Client: What is the target, and where does the binder sit?

Consultant: It is a peptidase inhibitor family I36 protein, or possibly one domain of it. The binder, a nanobody, is modelled against a patch of strands and loops. Structures and binding changes alike are computed predictions, not measurements.

Client: These are the sequences, each numbered sequentially rather than by an antibody scheme.

Target: MRLRAAATTAVFAALLTAVAPTATAEPTTPHVATPPGRICFWTKPGMMGQSWCYGPPGYAEAENGTQRNAYSFESRYNGTVYAISYGAGSSCVYREIRGDDYDENWTAWATKLDGVSHETMGCEPG

Starting binder: QVQLVESGGGLVQPGGSLRLSCVDSRSILNAYSINWYRQAPGKERELVAALTRSGFPLYADSVKGRFTISRDNAKNTVYLQMRDLKPEDTAVYYCNLLSSSSGSKDPWGQGTQVTVSS

Structure prediction before any mutation:
């Protein structure tokens, strides 16, 4: 007399639960490494799409399709720079970017980015 | 090799005016942001003004309202019009190009001396 059939059906339920541990969030890091000393911007969230990288010093206008179209950024510069947005007349605003700063979904500034400077350039915080 | 040449500096009294010129032999001024810097003795070089490729002007706080940057593409020249000059504006002034895509900077030129003497 062999009573073995009931134990095998429980094994399938255990296997399904073992496949479900995808709840651990992966660290969100860019696959394309931002060069040391640079601040990079991407046209899509999550450091995806076209990119442009700024290196201090000076002012540079955003390139490679990232002007007014930068949905993520990452800084690997050991210092502060300022994202600049032009306003009406000669007005402008800035967003401070510190050396450990990043945003994988930069919706607040995605359509505002015009360029980057290592100085505030007489702009107001915005 | 130096590609940008600064000129127009001189000695002026406080409250006076000067117009600096930055001439580019490569005819590429409209392809890059043009930055003006200055360096006083014993100090680091500081960014003073920039003119974007789209022609938007930016200024450091210390000069905003007194300096005006502009470009004349027909002459391959960027100007820095300085008004209401102060002794603290005394420095050698340099222009330079910055493009992140090239990753390179031009060598610094000779610059042009501005001296504001009370």
């Amino acid at each position: 007399m062999r009573l073995r059939a009931a134990a095998t059906t429980a094994v399938f339920a255990a296997l399904l639960t073992a496949v479900a541990p995808t709840a651990t969030a992966e660290p969100t890091t860019p696959h394309v490494a931002t060069p040391p000393g640079r601040i990079c911007f991407w046209t899509k969230p999550g450091m995806m799409g076209q990119s442009w990288c700024y290196g201090p010093p000076g002012y540079a206008e955003a390139e490679n399709g990232t002007q007014r179209n930068a949905y993520s950024f990452e800084s690997r510069y050991n210092g502060t720079v300022y994202a600049i947005s032009y306003g009406a007349g000669s007005s402008c605003v800035y967003r401070e970017i510190r050396g450990d700063d990043y945003d994988e979904n930069w919706t607040a500034w995605a359509t505002k980015l015009d360029g980057v400077s290592h100085e505030t350039m007489g702009c107001e915080p915005g | 090799q130096v590609q940008l040449v600064e000129s127009g500096g001189g000695l002026v009294q406080p409250g006076g005016s000067l117009r600096l010129s930055c001439v580019d032999s490569r005819s590429i001024l409209n392809a890059y942001s043009i930055n003006w810097y200055r360096q006083a003795p014993g100090k680091e070089r500081e960014l003073v003004a920039a003119l974007t490729r789209s022609g938007f002007p930016l200024y450091a706080d210390s000069v905003k309202g007194r300096f005006t940057i502009s470009r004349d593409n027909a002459k391959n020249t960027v100007y820095l019009q300085m008004r209401d000059l102060k002794p603290e504006d005394t420095a050698v002034y340099y222009c330079n190009l910055l493009s992140s895509s090239s990753g390179s900077k031009d060598p610094w030129g000779q610059g042009t001396q501005v001296t504001v003497s009370s």

Does the binder swap Ser54→Asp improve affinity?

Consultant: Yes, predicted affinity improves. In CDR2, Ser54 only grazes the target's Glu61, whereas Asp rests against the target's Tyr86. Binder Phe56 and Leu58 also gain contacts, so the loop may sit more snugly. This design becomes the parent, the best so far, on which further swaps are made.

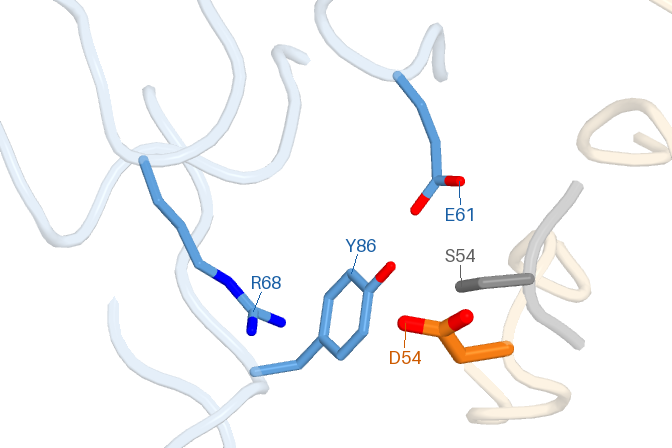
Ser54→Asp near target Glu61, Arg68 and Tyr86, with the old side chain gray, the new one orange and target residues blue. Each close-up shows one of several predicted models, with close polar atoms joined by dashes; a bond that most other predictions lack is treated as absent in the text.

Client: Is Phe56→Ser expected to enhance or reduce affinity?

Consultant: It is expected to reduce it sharply. The CDR2 ring lies against the target's Tyr86, Ser90, Ser91 and Cys92, while serine reaches only Tyr86. Nothing seems to make up for the lost surface, and the parent stays.

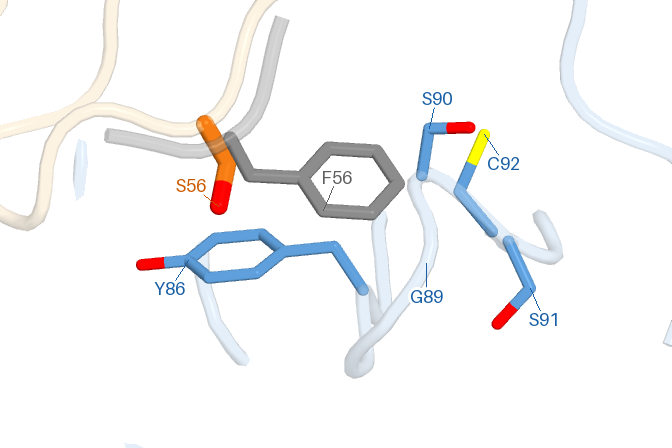
Phe56→Ser beside target Tyr86, Ser90, Ser91 and Cys92.

Client: Is Leu98→Tyr harmful or helpful?

Consultant: Helpful, the prediction says. This CDR3 leucine touches just the target's Ala60. Tyrosine keeps that, adds the target's Tyr54 and Tyr59, and hydrogen-bonds to its Gly55 backbone. A ring with a polar tip seems to suit this aromatic patch, and it joins the parent.

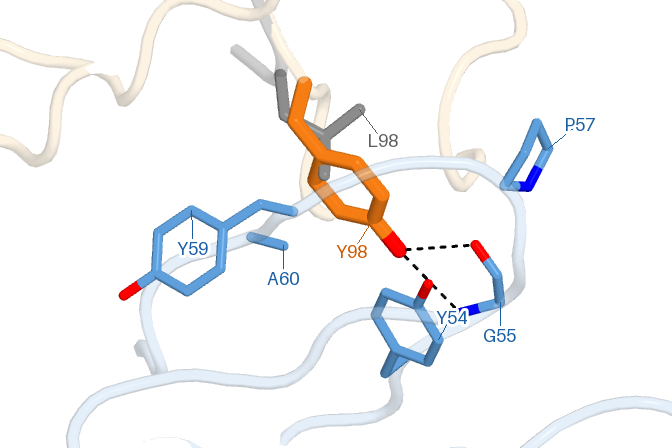
Leu98→Tyr among target Tyr54, Gly55, Tyr59 and Ala60.

Client: Does Asn35→Leu improve affinity?

Consultant: No, predicted affinity drops steeply. Asn35, in CDR1, hydrogen-bonds to the backbone of the target's Tyr59. Leucine's side chain cannot, and binder Ser33 loses its hold on that residue too. The polar anchor probably positions this part of the binder, so Asn stays.

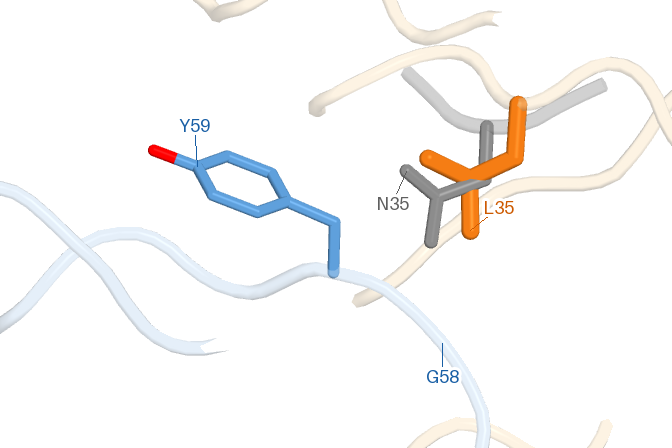
Asn35→Leu beside target Gly58 and Tyr59.

Client: What is expected of Ser33→Glu, Thr52→Val, Phe56→Met and Ser101→Arg together?

Consultant: Much weaker predicted binding. Glu33 gives up the bond to the target's Tyr59 and brings negative charge near its Glu63. Val52 loses the target's Glu61 and Tyr86, Met56 retains only Tyr86, and Arg101 finds no lasting partner. Repulsion and thinner packing could both matter, but neither is isolated. The parent stands.

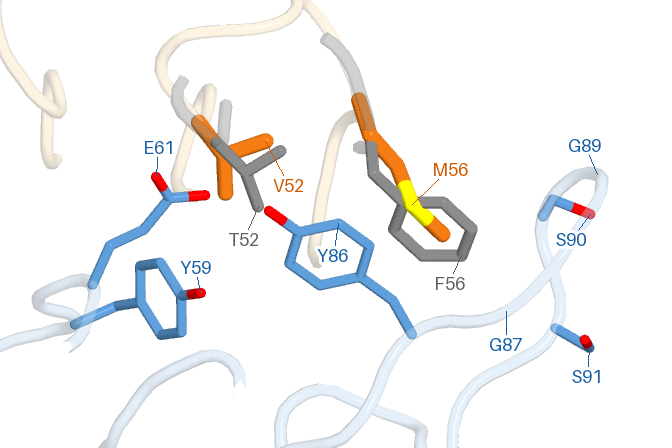
Phe56→Met and Thr52→Val near target Tyr59, Glu61 and Tyr86.

Client: Do Leu58→Ile, Tyr59→Phe, Tyr98→Val and Ser101→Gly harm or help as a set?

Consultant: They do considerable harm in the prediction. Ile58 loses the target's Cys92, and Val98 holds only its Ala60. Binder Phe59 preserves the backbone bond to the target's Gly122, and Gly101 gains one to its Arg38. The losses at 58 and 98 are plausible causes, though inseparable here. None is kept.

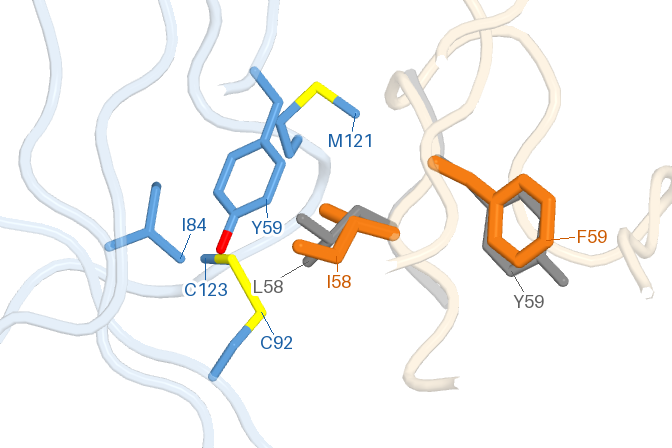
Leu58→Ile and Tyr59→Phe near target Tyr59, Cys92 and Met121.

Client: Does Gly103→Leu improve affinity?

Consultant: No, predicted affinity is about steady. This CDR3 glycine skims the target's Gly55, Pro56 and Pro57, and leucine just as lightly skims its Arg38, Cys53, Tyr54 and Gly55. The added bulk apparently finds no pocket, and the parent is unchanged.

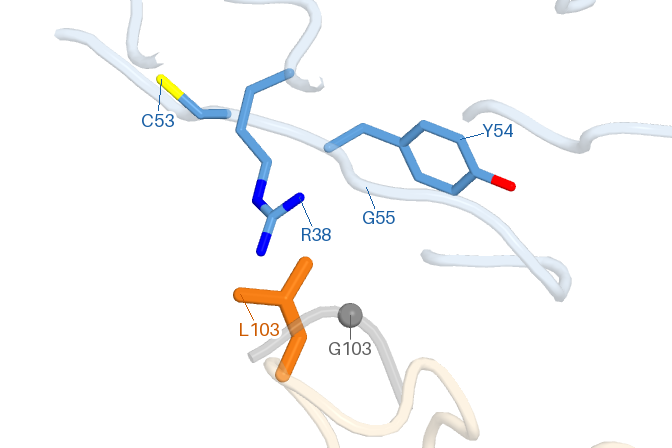
Gly103→Leu near target Arg38, Cys53, Tyr54 and Gly55.

Client: Should Ser33→Thr, Arg53→Glu, Leu58→Ile and Tyr98→Arg together enhance or reduce affinity?

Consultant: They are expected to reduce it greatly. Binder Arg53 lies against the target's Glu61, and glutamate there faces like charges on both Glu61 and Glu63. Thr33 loses the bond to the target's Tyr59, and Ile58 again loses its Cys92, while Arg98 keeps tyrosine's contacts. Repulsion is a likely contributor, but this design cannot single it out. The parent remains.

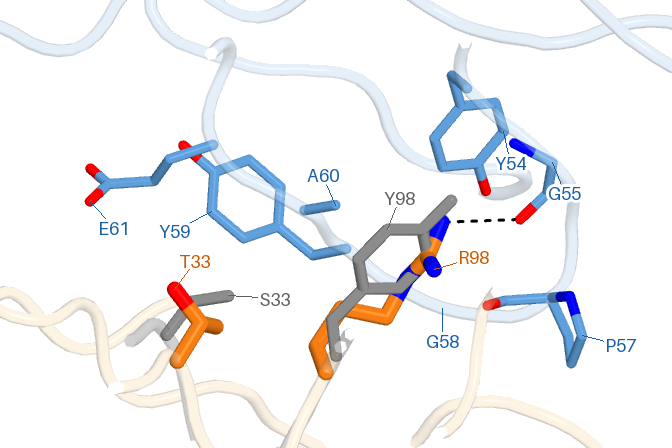
Tyr98→Arg and Ser33→Thr near target Tyr54, Gly55, Pro57 and Tyr59.

Client: Is Ser100→Leu harmful or helpful?

Consultant: Neither, going by the prediction. CDR3 trades a hydrogen bond to the target's Glu63 for glancing contact with its Arg38, Cys53 and Glu63. That bond seems to be worth little, and the swap is not carried forward.

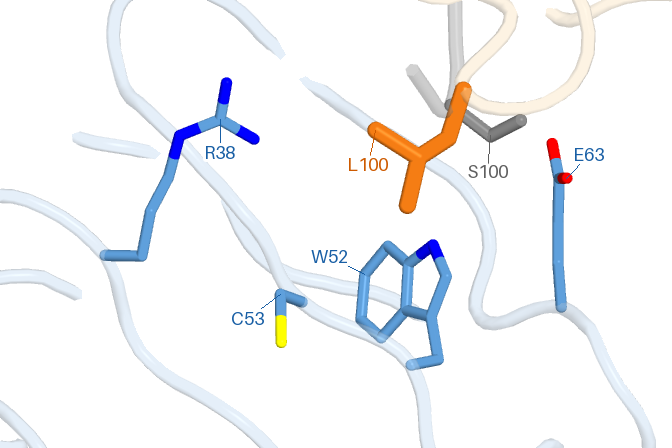
Ser100→Leu near target Arg38, Cys53 and Glu63.

Client: Does Asn35→Val improve affinity?

Consultant: No, predicted affinity falls a long way. Like leucine, valine forfeits the bond to the target's Tyr59 backbone, and new bonds to its Glu61 do not compensate. Both sizes of hydrophobic side chain fare badly, which points to the missing amide. Asn stays.

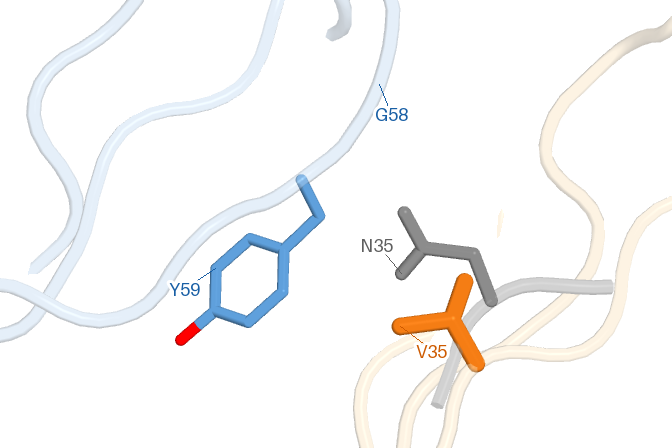
Asn35→Val beside target Gly58 and Tyr59.

Client: Are Ser33→Val, Thr52→Ala, Phe56→Arg and Ser102→Lys expected to be enhancing or reducing together?

Consultant: Expected to be enhancing. Val33 exchanges a hydrogen bond for packing against the target's Tyr59 and Glu61, while Ala52 largely withdraws from the surface. Arg56 covers less than phenylalanine but adds a backbone bond to the target's Tyr86, despite the like charge of its Arg68 nearby. Lys102, like serine, only brushes the target's Arg38. Binder Arg53 also gains a backbone bond to the target's Glu61 and a salt bridge to its Glu63. No one swap can take the credit, and all four enter the parent.

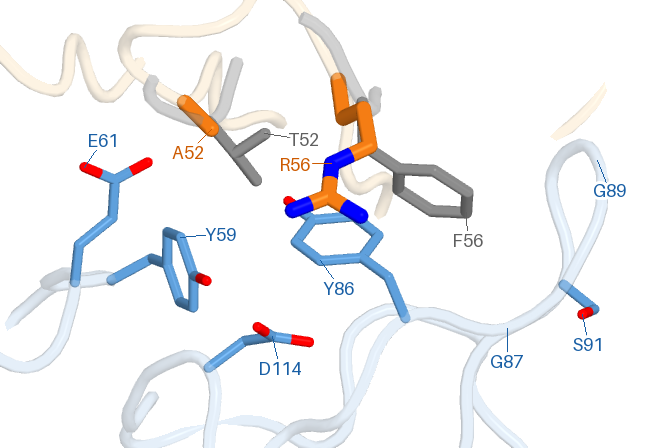
Phe56→Arg and Thr52→Ala near target Tyr59, Glu61 and Tyr86.

Client: Does Ala52→Lys harm or help?

Consultant: It is predicted to harm. Lysine presses against the target's Tyr59, Glu61 and Tyr86, far more contact than alanine makes. Yet binder Arg56 loses its bond to Tyr86, and binder Leu58 loses the target's Ile84. The long side chain may push its neighbours out of place, so Ala stays.

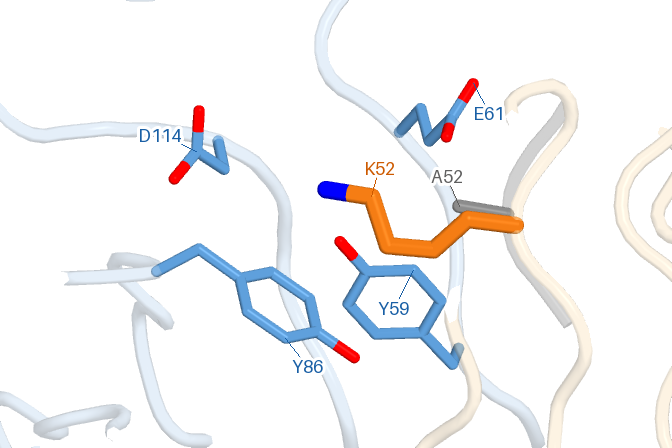
Ala52→Lys among target Tyr59, Glu61 and Tyr86.

Client: Do Leu58→Ala, Tyr98→Ser, Ser104→Phe and Lys105→Arg improve affinity?

Consultant: No, predicted affinity drops heavily, and the binder cannot be placed reliably, so its new contacts are unknown. In the parent, Leu58 nestles among the target's Tyr59, Ile84, Tyr86, Cys92 and Met121, and Tyr98 covers its Tyr54 and Ala60. Shrinking both may remove too much support, though the other swaps could contribute. The parent holds.

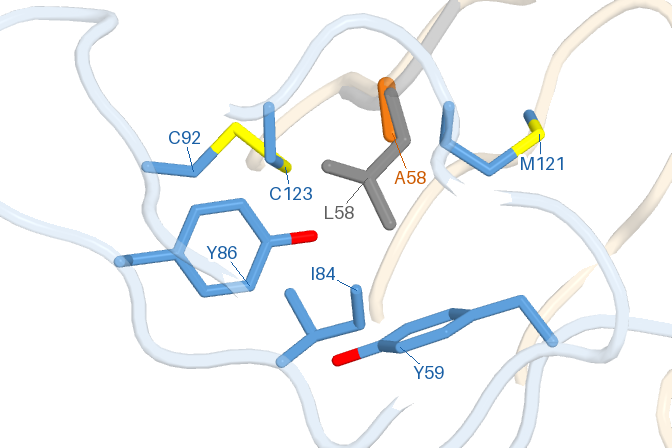
Leu58→Ala, overlaid on the parent's pose, among target Tyr59, Ile84, Tyr86, Cys92 and Met121.

Client: What is expected of Ala52→Phe, Arg56→Ile, Leu58→Ile and Tyr98→Met?

Consultant: A large reduction in predicted affinity, again with no trustworthy placement, so contacts cannot explain it. Phenylalanine might crowd position 52, as lysine seemed to, and methionine lacks tyrosine's ring and hydroxyl. These swaps are dropped.

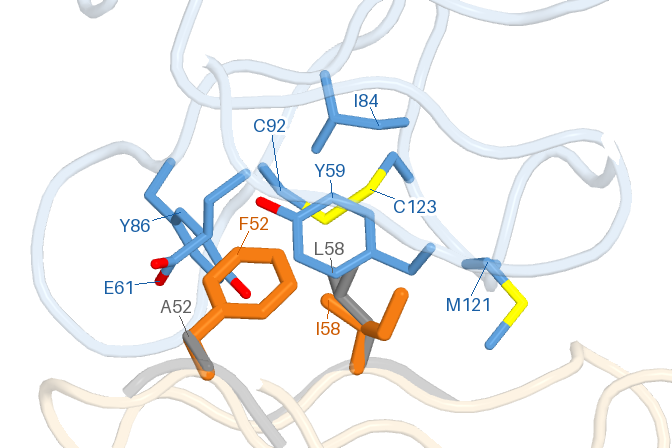
Leu58→Ile and Ala52→Phe, overlaid on the parent's pose, near target Tyr59, Glu61, Tyr86 and Met121.

Client: Are Arg56→Val, Pro57→Thr, Lys102→Ser and Lys105→Ser harmful or helpful?

Consultant: Neither, according to the prediction. Val56 still leans on the target's Tyr86, losing both the backbone bond and the like-charge neighbour. Thr57 loses proline's faint contact, Ser105 loosens from the target's Pro57, and Ser102 gains a backbone bond to its Arg38. Gains and losses may cancel, and the parent stays.

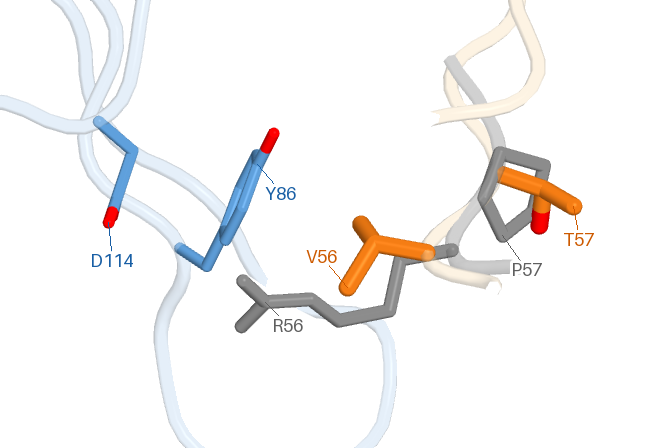
Arg56→Val and Pro57→Thr near target Tyr86 and Asp114.

Client: Which design is best overall?

Consultant: The one carrying Ser33→Val, Thr52→Ala, Ser54→Asp, Phe56→Arg, Leu98→Tyr and Ser102→Lys. It is predicted to bind far better than the start, with a confidently modelled interface.

Final binder: QVQLVESGGGLVQPGGSLRLSCVDSRSILNAYVINWYRQAPGKERELVAALARDGRPLYADSVKGRFTISRDNAKNTVYLQMRDLKPEDTAVYYCNLYSSSKGSKDPWGQGTQVTVSS

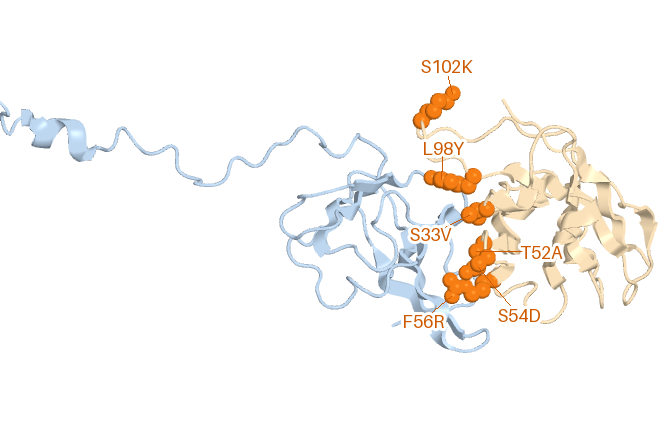
The final complex, with the target pale blue, the binder pale orange and side chains that differ from the start as orange spheres.

Client: So what does this target want from a binder?

Consultant: The predictions favor a grip centred on the target's Tyr59. Single swaps support binder Asn35 bonding to that residue's backbone, Tyr98 reaching the target's Tyr54 and Gly55, and Asp54 in CDR2. Combined swaps suggest, less firmly, keeping Leu58 in the hydrophobic patch by the target's Met121 and Arg53 against its Glu61 and Glu63.

Binder position 52 seems best kept small. Position 56 stays against the target's Tyr86, with Phe, Arg or Val workable depending on its neighbours, while extra bulk at 100 or 103 buys nothing. The predictions disfavor Leu or Val at 35, serine replacing Phe56, lysine at 52 and, tentatively, acidic side chains at 33 or 53, which face the target's glutamates.